# Mutating a nanobody against a cupin

The target is a cupin, a protein from a family built around a β-barrel. The sequence here may cover just one domain.

Target sequence: MNALTKQFRESIQKVEAGMKEMIAKGEIEDTLPDCTVKHYFTPIDEKYGCCTYAREMTIPKGTLIIGKIHRHEHLNIISKGKVSVSTEFGTKYLEAPCTFISEVGLKRAVIAVEDTIWTTIHLTKGNCEADLADIEEEVIAPSYEALTNNLIEGELL

The site spans a helix bearing F8 and V15, strands carrying L64, S84, T91, Y93 and I111, and an acidic stretch around E29 and D34. The binder is a 119-residue nanobody, numbered sequentially rather than by an antibody scheme.

Starting sequence: QVQLVESGGGLVQAGGSLRLSCAASGYTSSIIQMGWYRQAPGKERELVAGIIVPFGSTYYADSVKGRFTISRDNAKNTVYLQMNSLKPEDTAVYYCAALVLTRRGKEYWGQGTQVTVSS

Folding the sequences together gives this model.
């Protein structure tokens, strides 16, 4: 892992922890409750044993979101708005409409420059809102280390 | 609580260069993003360049990539926009903006500085 990647991963985790502390102390507002999330599920496909799950998030202008680490590549659609997206590969400015694929293991810092609608699309074994906790465990890695444990030994260490 | 003051605008010939400055004062420790926007007469305000303070990473509008460079002096809370290879289409009022993480990501704007590129 190169020095720039290590530096970014340390910085984004510090920003996330710092935001949580500031929110707990009342120094800033937690703006995440102002974001709305809609969930859409197809039926389970009998052949493949999974469904298509879309998570549509509405993000008010000026919101900073520190995203979770995803275990799998997934589709992203920005259908409205403008965002800056910072990852270990740098910062991109994305304007709707755009569609792209996220790489495995990225943690993203997202700043909504305008009111934004961002949809992620996944293959999941759960297919209803009662399954969301299981879906999160399936799709989200709790840490960079947990992601490494799911890969062939010796490729990312 | 944050004041932004732009400077460095002016009249320049096509192909020339200018350097804009934006000095931030007040409660600057909570600034997480600074950027430059521009507005030409009859047009909407558009992004030019931005910098993400905690990461130091930069981003640019496609129309200015390779010609403009944003940078920041942390000690002075100042961002710069180096504008090279200027074109008449770059003529606009240039605004500095900062996003401050105090509440709902409050946004602050400078007064603007005029850049005019003659052919």
């Amino acid at each position: 892992m190169n020095a720039l990647t290590k530096q970014f991963r340390e910085s984004i985790q510090k920003v996330e922890a710092g935001m949580k502390e500031m929110i707990a102390k009342g120094e800033i507002e937690d703006t995440l409750p102002d974001c709305t999330v809609k969930h859409y599920f197809t039926p389970i496909d009998e052949k493949y044993g999974c469904c298509t799950y879309a998570r549509e998030m509405t993000i008010p202008k000026g919101t900073l979101i520190i995203g979770k680490i995803h275990r799998h590549e997934h589709l992203n659609i920005i259908s409205k708005g403008k965002v800056s997206v910072s990852t270990e590969f740098g910062t991109k400015y994305l304007e709707a409409p755009c569609t792209f694929i996220s790489e495995v293991g990225l943690k993203r810092a997202v700043i909504a420059v305008e009111d934004t609608i961002w949809t992620t699309i996944h293959l999941t074994k759960g297919n209803c809102e009662a399954d969301l906790a299981d879906i999160e465990e399936e799709v989200i890695a709790p840490s960079y280390e947990a992601l490494t444990n799911n890969l062939i030994e010796g490729e990312l260490l | 609580q944050v004041q932004l003051v732009e400077s460095g605008g002016g009249l320049v010939q096509a192909g020339g260069s200018l350097r804009l400055s934006c000095a931030a004062s007040g409660y600057t420790s909570s600034i997480i993003q600074m950027g430059w926007y521009r507005q030409a007469p009859g047009k909407e305000r558009e992004l030019v360049a931005g910098i993400i303070v905690p990461f130091g990473s930069t981003y640019y509008a496609d129309s200015v990539k390779g010609r403009f460079t944003i940078s920041r002096d942390n000690a002075k809370n100042t961002v710069y926009l180096q504008m090279n290879s200027l074109k008449p289409e770059d003529t606009a009022v240039y605004y500095c903006a900062a996003l401050v993480l105090t509440r709902r990501g409050k946004e602050y704007w400078g007064q603007g500085t005029q850049v005019t590129v003659s052919s």

Every structure and binding effect here is computed, not measured. Each mutant is built on and compared with the working design, the best so far.

## T58N

Binder T58, in CDR2, only grazes target T91. Asparagine is expected to make little difference and is not kept. N58 is just as peripheral, which probably explains the tolerance. A backbone hydrogen bond also appears between binder R103 and target E29.

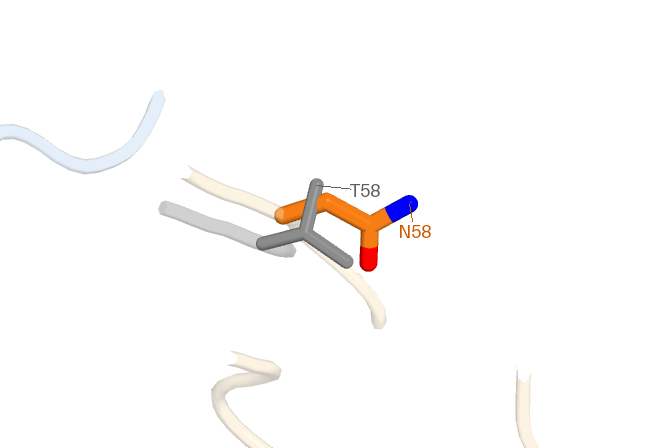
T58N, with the old side chain gray and the new one orange; target residues, blue in other close-ups, are too distant to draw. Throughout, dashed lines are the polar contacts of just the one model drawn; the discussion ignores those that don't recur across predictions.

## Y59V

In CDR2, Y59 lies against target S84, T91 and Y93. Valine is expected to hurt badly, and the mutant cannot be placed reliably on the target. Its short side chain probably cannot cover the strand surface as the ring does.

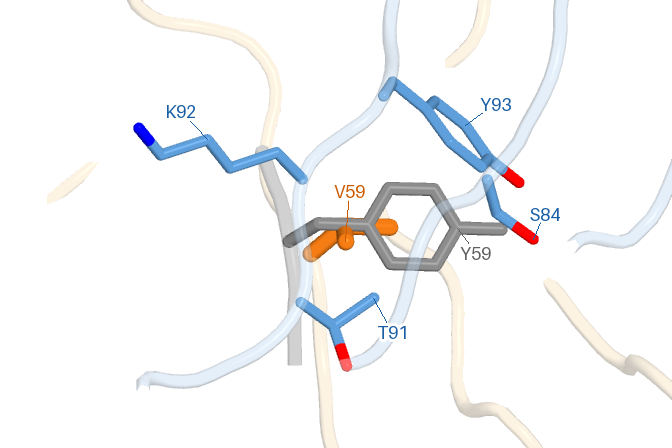
Y59V beside target S84, T91, K92 and Y93.

## T102V

T102, in CDR3, has no consistent target contact. The mutation is expected to help, and it enters the working design. V102 brushes target E27 and I28, binder R103 gains a backbone hydrogen bond to target E29, and binder L101 leaves target L64. That same bond brings no benefit in T58N, so the contacts offer no clear explanation.

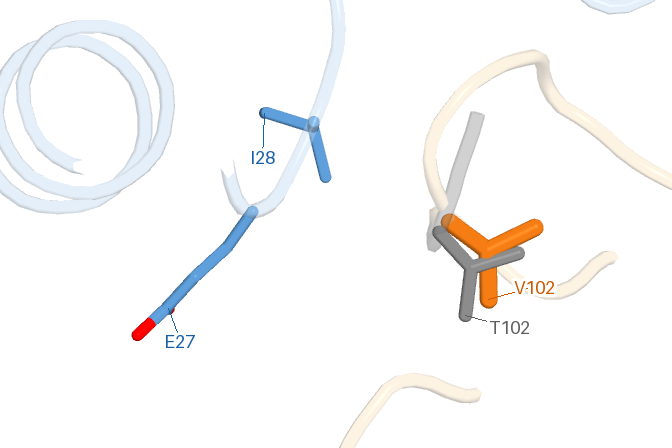
T102V beside target E27 and I28.

## I52V and E107Y

I52 in CDR2 rests on target T91, while E107 in CDR3 forms a salt bridge with target K61. Together the mutations are expected to help, and both carry forward.

V52 still meets T91, and Y107 lies across target K61, G62 and V113. Binder L99 gains packing against target G62, and binder R103 a backbone hydrogen bond to target E27. The ring's broad surface may outweigh an exposed salt bridge, but neither mutation is tested alone.

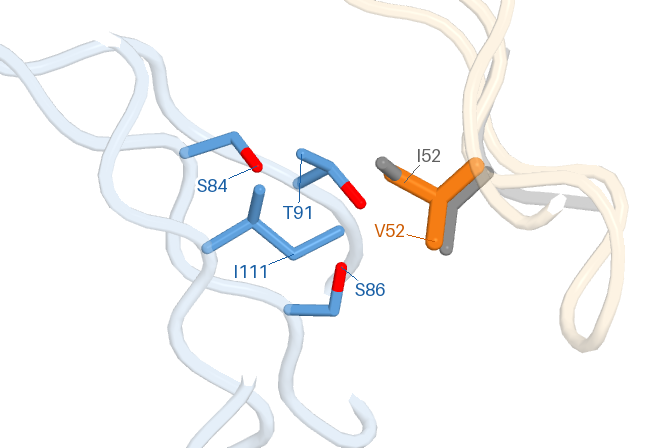
I52V among target S84, S86, T91 and I111.

## R104Y

R104, in CDR3, leans on target E29 and T31 and forms salt bridges with E29 and D34. Tyrosine is expected to hurt severely. No dependable binding geometry emerges, plausibly because a neutral ring cannot pair with those carboxylates as arginine does.

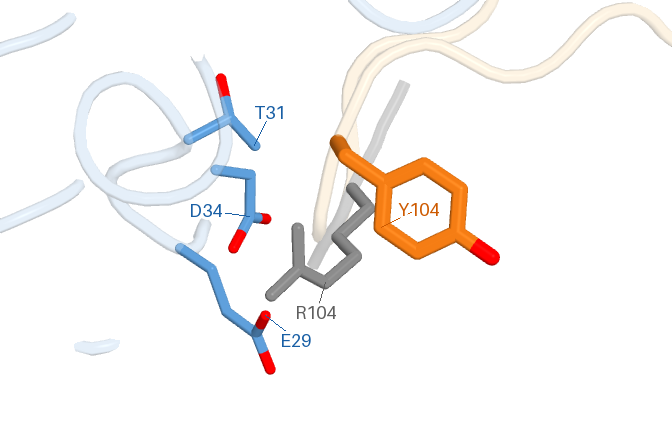
R104Y laid onto the earlier design's pose, near target E29, T31 and D34.

## V102T

Binder V102 now only skims target I28. Restoring threonine is expected to help, and the working design adopts it. T102 lightly touches target E27 and I28, while binder V52 loses its packing against target T91 and binder R103 its bond to E27. These contacts do not explain the gain. Since the swap is favored in each direction, its effect may depend on the residues at 52 and 107.

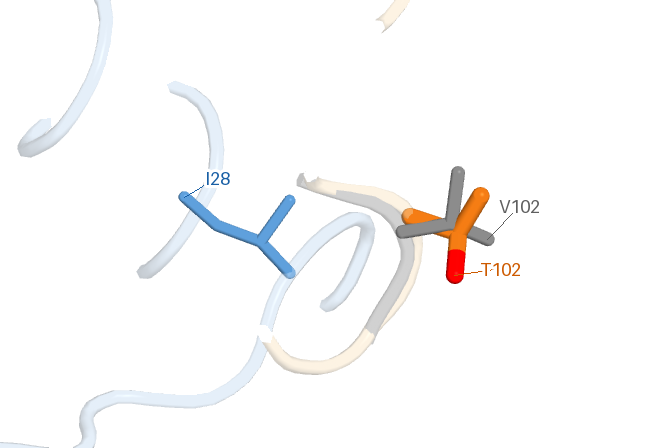
V102T next to target I28.

## F55Y

F55, in CDR2, nestles between target helix residues F8, S11, I12 and V15 and strand residues S86 and A109. Adding a hydroxyl is expected to hurt greatly. The mutant has no convincing placement, suggesting that this largely nonpolar pocket lacks room or a suitable partner for the polar group.

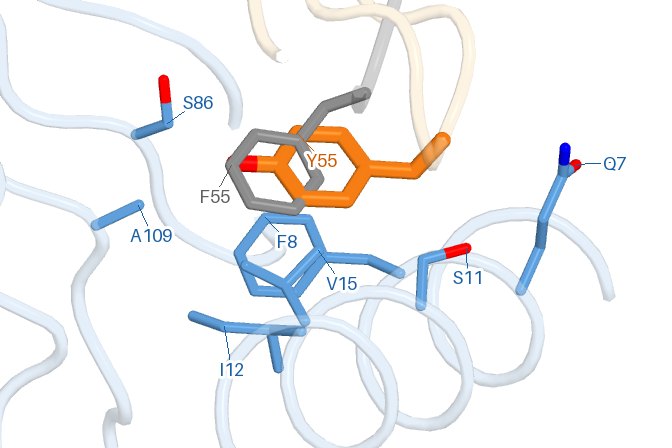
F55Y among target F8, S11, I12, V15, S86 and A109.

## R103L and Y107L

Binder R103 shares a backbone hydrogen bond with target E29, and binder Y107 covers target K61, G62 and V113. The paired leucines are expected to hurt substantially. L103 merely brushes target E29 and T31, and L107 has no lasting contact, although binder I32 and V52 gain packing against target I111 and T91, respectively. Losing the bond, the ring or both could be responsible.

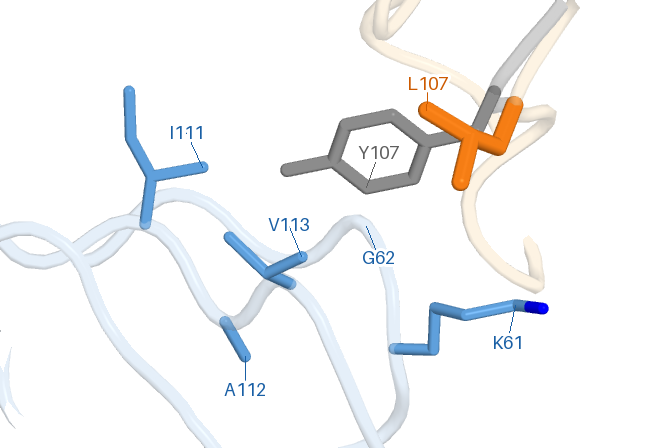
Y107L near target K61, G62 and V113.

## P54W and S57R

In CDR2, P54 sits against target V15 and S57 hydrogen-bonds to target T91. This combination is expected to hurt badly, and the modelled complex is unreliable. Larger side chains may crowd the surface around binder F55, or losing proline may reshape the loop, but the effects cannot be separated.

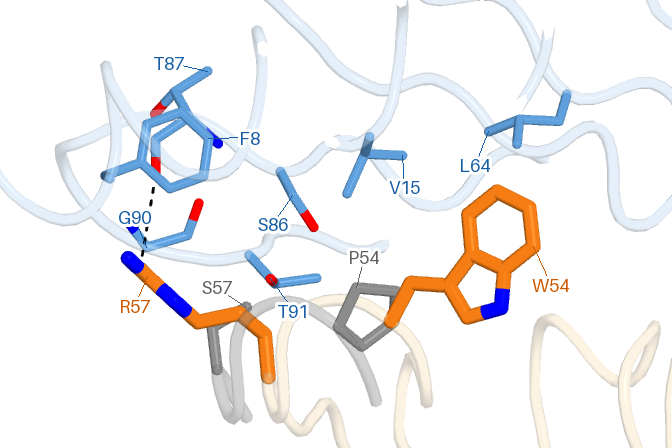
P54W and S57R with target F8, V15, S86 and T91.

## G105L

G105, in CDR3, makes glancing contact with target K61 and G62. Leucine here is expected to hurt a great deal. It packs against target G62, T63 and L64, and binder Y37 reaches target V113. However, binder I32 loses L64, and binder L99 and Y107 lose G62. The added bulk seems to displace existing packing.

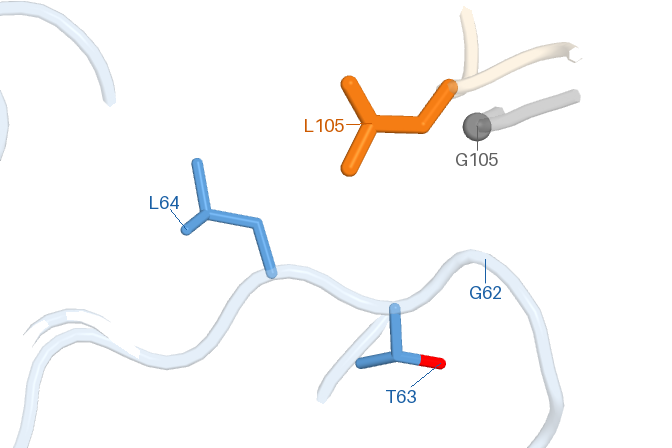
G105L against target G62, T63 and L64.

## R104Y with T102 present

With threonine at 102, binder R104 still contacts target T31 and pairs with E29 and D34. Once again, tyrosine is expected to hurt severely. This time it is modelled just touching target K61, and binder R103 loses its backbone bond to E29. Removing the charge probably releases CDR3 from the acidic stretch.

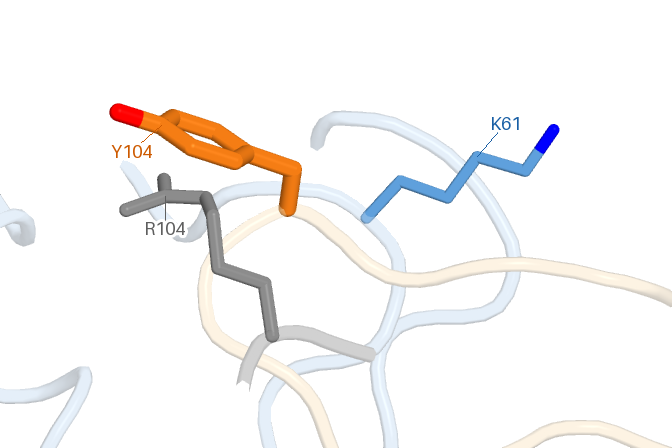
R104Y near target K61, with the old binder laid onto the new pose.

## F55M

Binder F55 occupies the pocket between the target's helix and its S86 and A109. Substituting methionine is expected to hurt greatly, and no trustworthy complex results. Though nonpolar, a flexible chain probably fills this space less well than a flat ring.

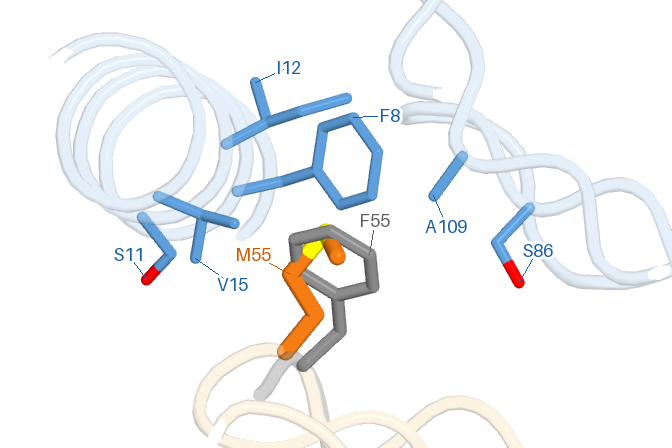
F55M among target F8, S11, I12, V15, S86 and A109.

## R104F

Binder R104 offers a positive charge to target E29 and D34. The switch to phenylalanine is expected to hurt badly. The binder's placement becomes uncertain, and the lost salt bridges are again a likely cause.

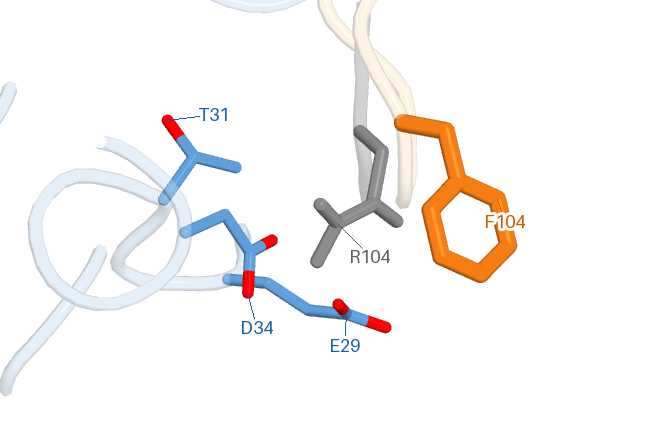
R104F laid onto the earlier design's pose, beside target E29, T31 and D34.

## G105D

Binder G105 sits at the edge of target K61 and G62. Aspartate is expected to hurt. D105 grazes target T31 and G62, while binder L101 loses target I28 and binder R104 loses T31. As with leucine, a side chain seems to disturb the loop's fit, and the acidic surroundings may also disfavor negative charge.

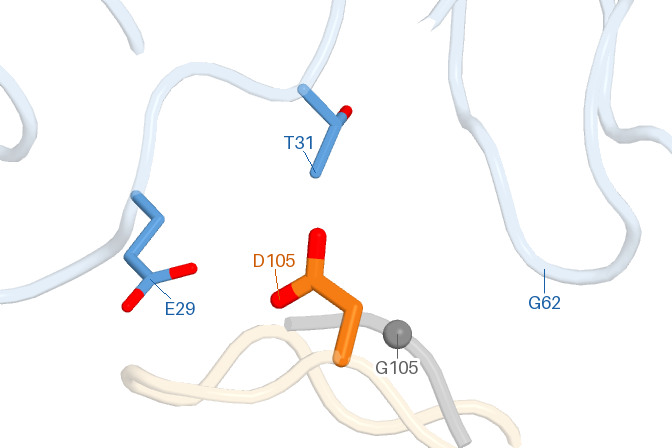
G105D near target E29, T31 and G62.

## F55L and Y59R

Binder F55 fills the pocket beside the target's helix, and binder Y59 covers target S84, T91 and Y93. Replacing both rings is expected to hurt severely. The mutant finds no reliable position, consistent with the earlier single mutations at these sites, though neither change can be singled out.

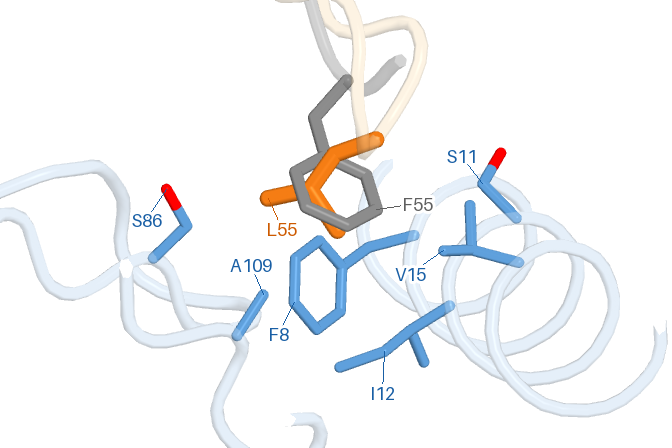
F55L among target F8, S11, I12, V15, S86 and A109.

## S57G and R104Q

Binder S57 hydrogen-bonds to target T91, and binder R104 pairs with target E29 and D34. These mutations are expected to hurt. G57 only brushes T91, and Q104 skims target K61 and G62. Binder P54, L99 and R103 also lose their respective contacts with target V15, I111 and E29. Removing polar anchors may loosen both loops, but each mutation's share is unknown.

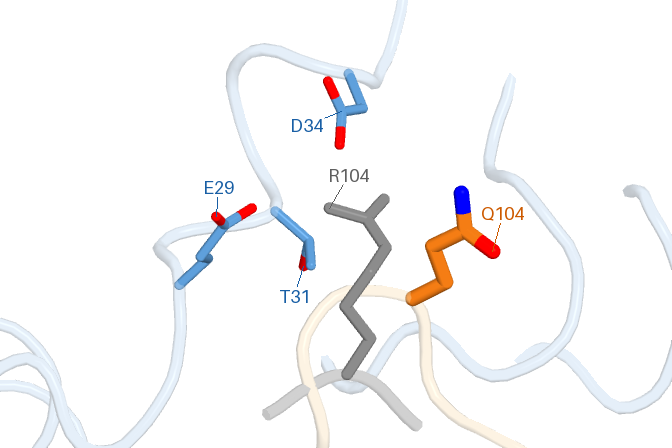
R104Q beside target E29, T31 and D34.

## The resulting design

The best design is the one reached with V102T. It differs from the start only by I52V and E107Y, and is predicted to be a far better binder.

Final sequence: QVQLVESGGGLVQAGGSLRLSCAASGYTSSIIQMGWYRQAPGKERELVAGIVVPFGSTYYADSVKGRFTISRDNAKNTVYLQMNSLKPEDTAVYYCAALVLTRRGKYYWGQGTQVTVSS

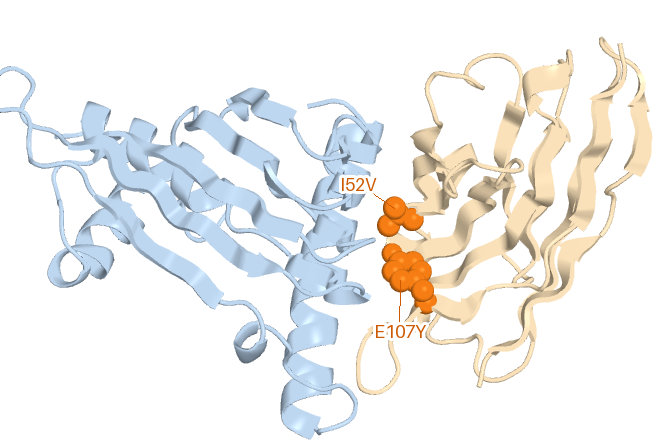
The whole final complex, with the target pale blue, the binder pale orange and the I52V and E107Y side chains as orange spheres.

## What this target wants from a binder

In CDR2, the predictions favor phenylalanine at 55 for the pocket beside the target's helix, and tyrosine at 59 over target S84, T91 and Y93. Compact P54 and hydrogen-bonding S57 support them, although these are changed only in double mutants.

In CDR3, they favor arginine at 104 facing target E29 and D34, with glycine at 105. Tyrosine at 107, over target K61, G62 and V113, is favored in combination with valine at 52. Binder I32, Q33, L47, L99 and L101 add contacts but remain untested, while peripheral positions 58 and 102 show no consistent preference.

The predictions argue against replacing the CDR2 rings, even with tyrosine at 55, against removing the charge at 104, and against adding a side chain at 105, where new contacts come at the expense of existing ones.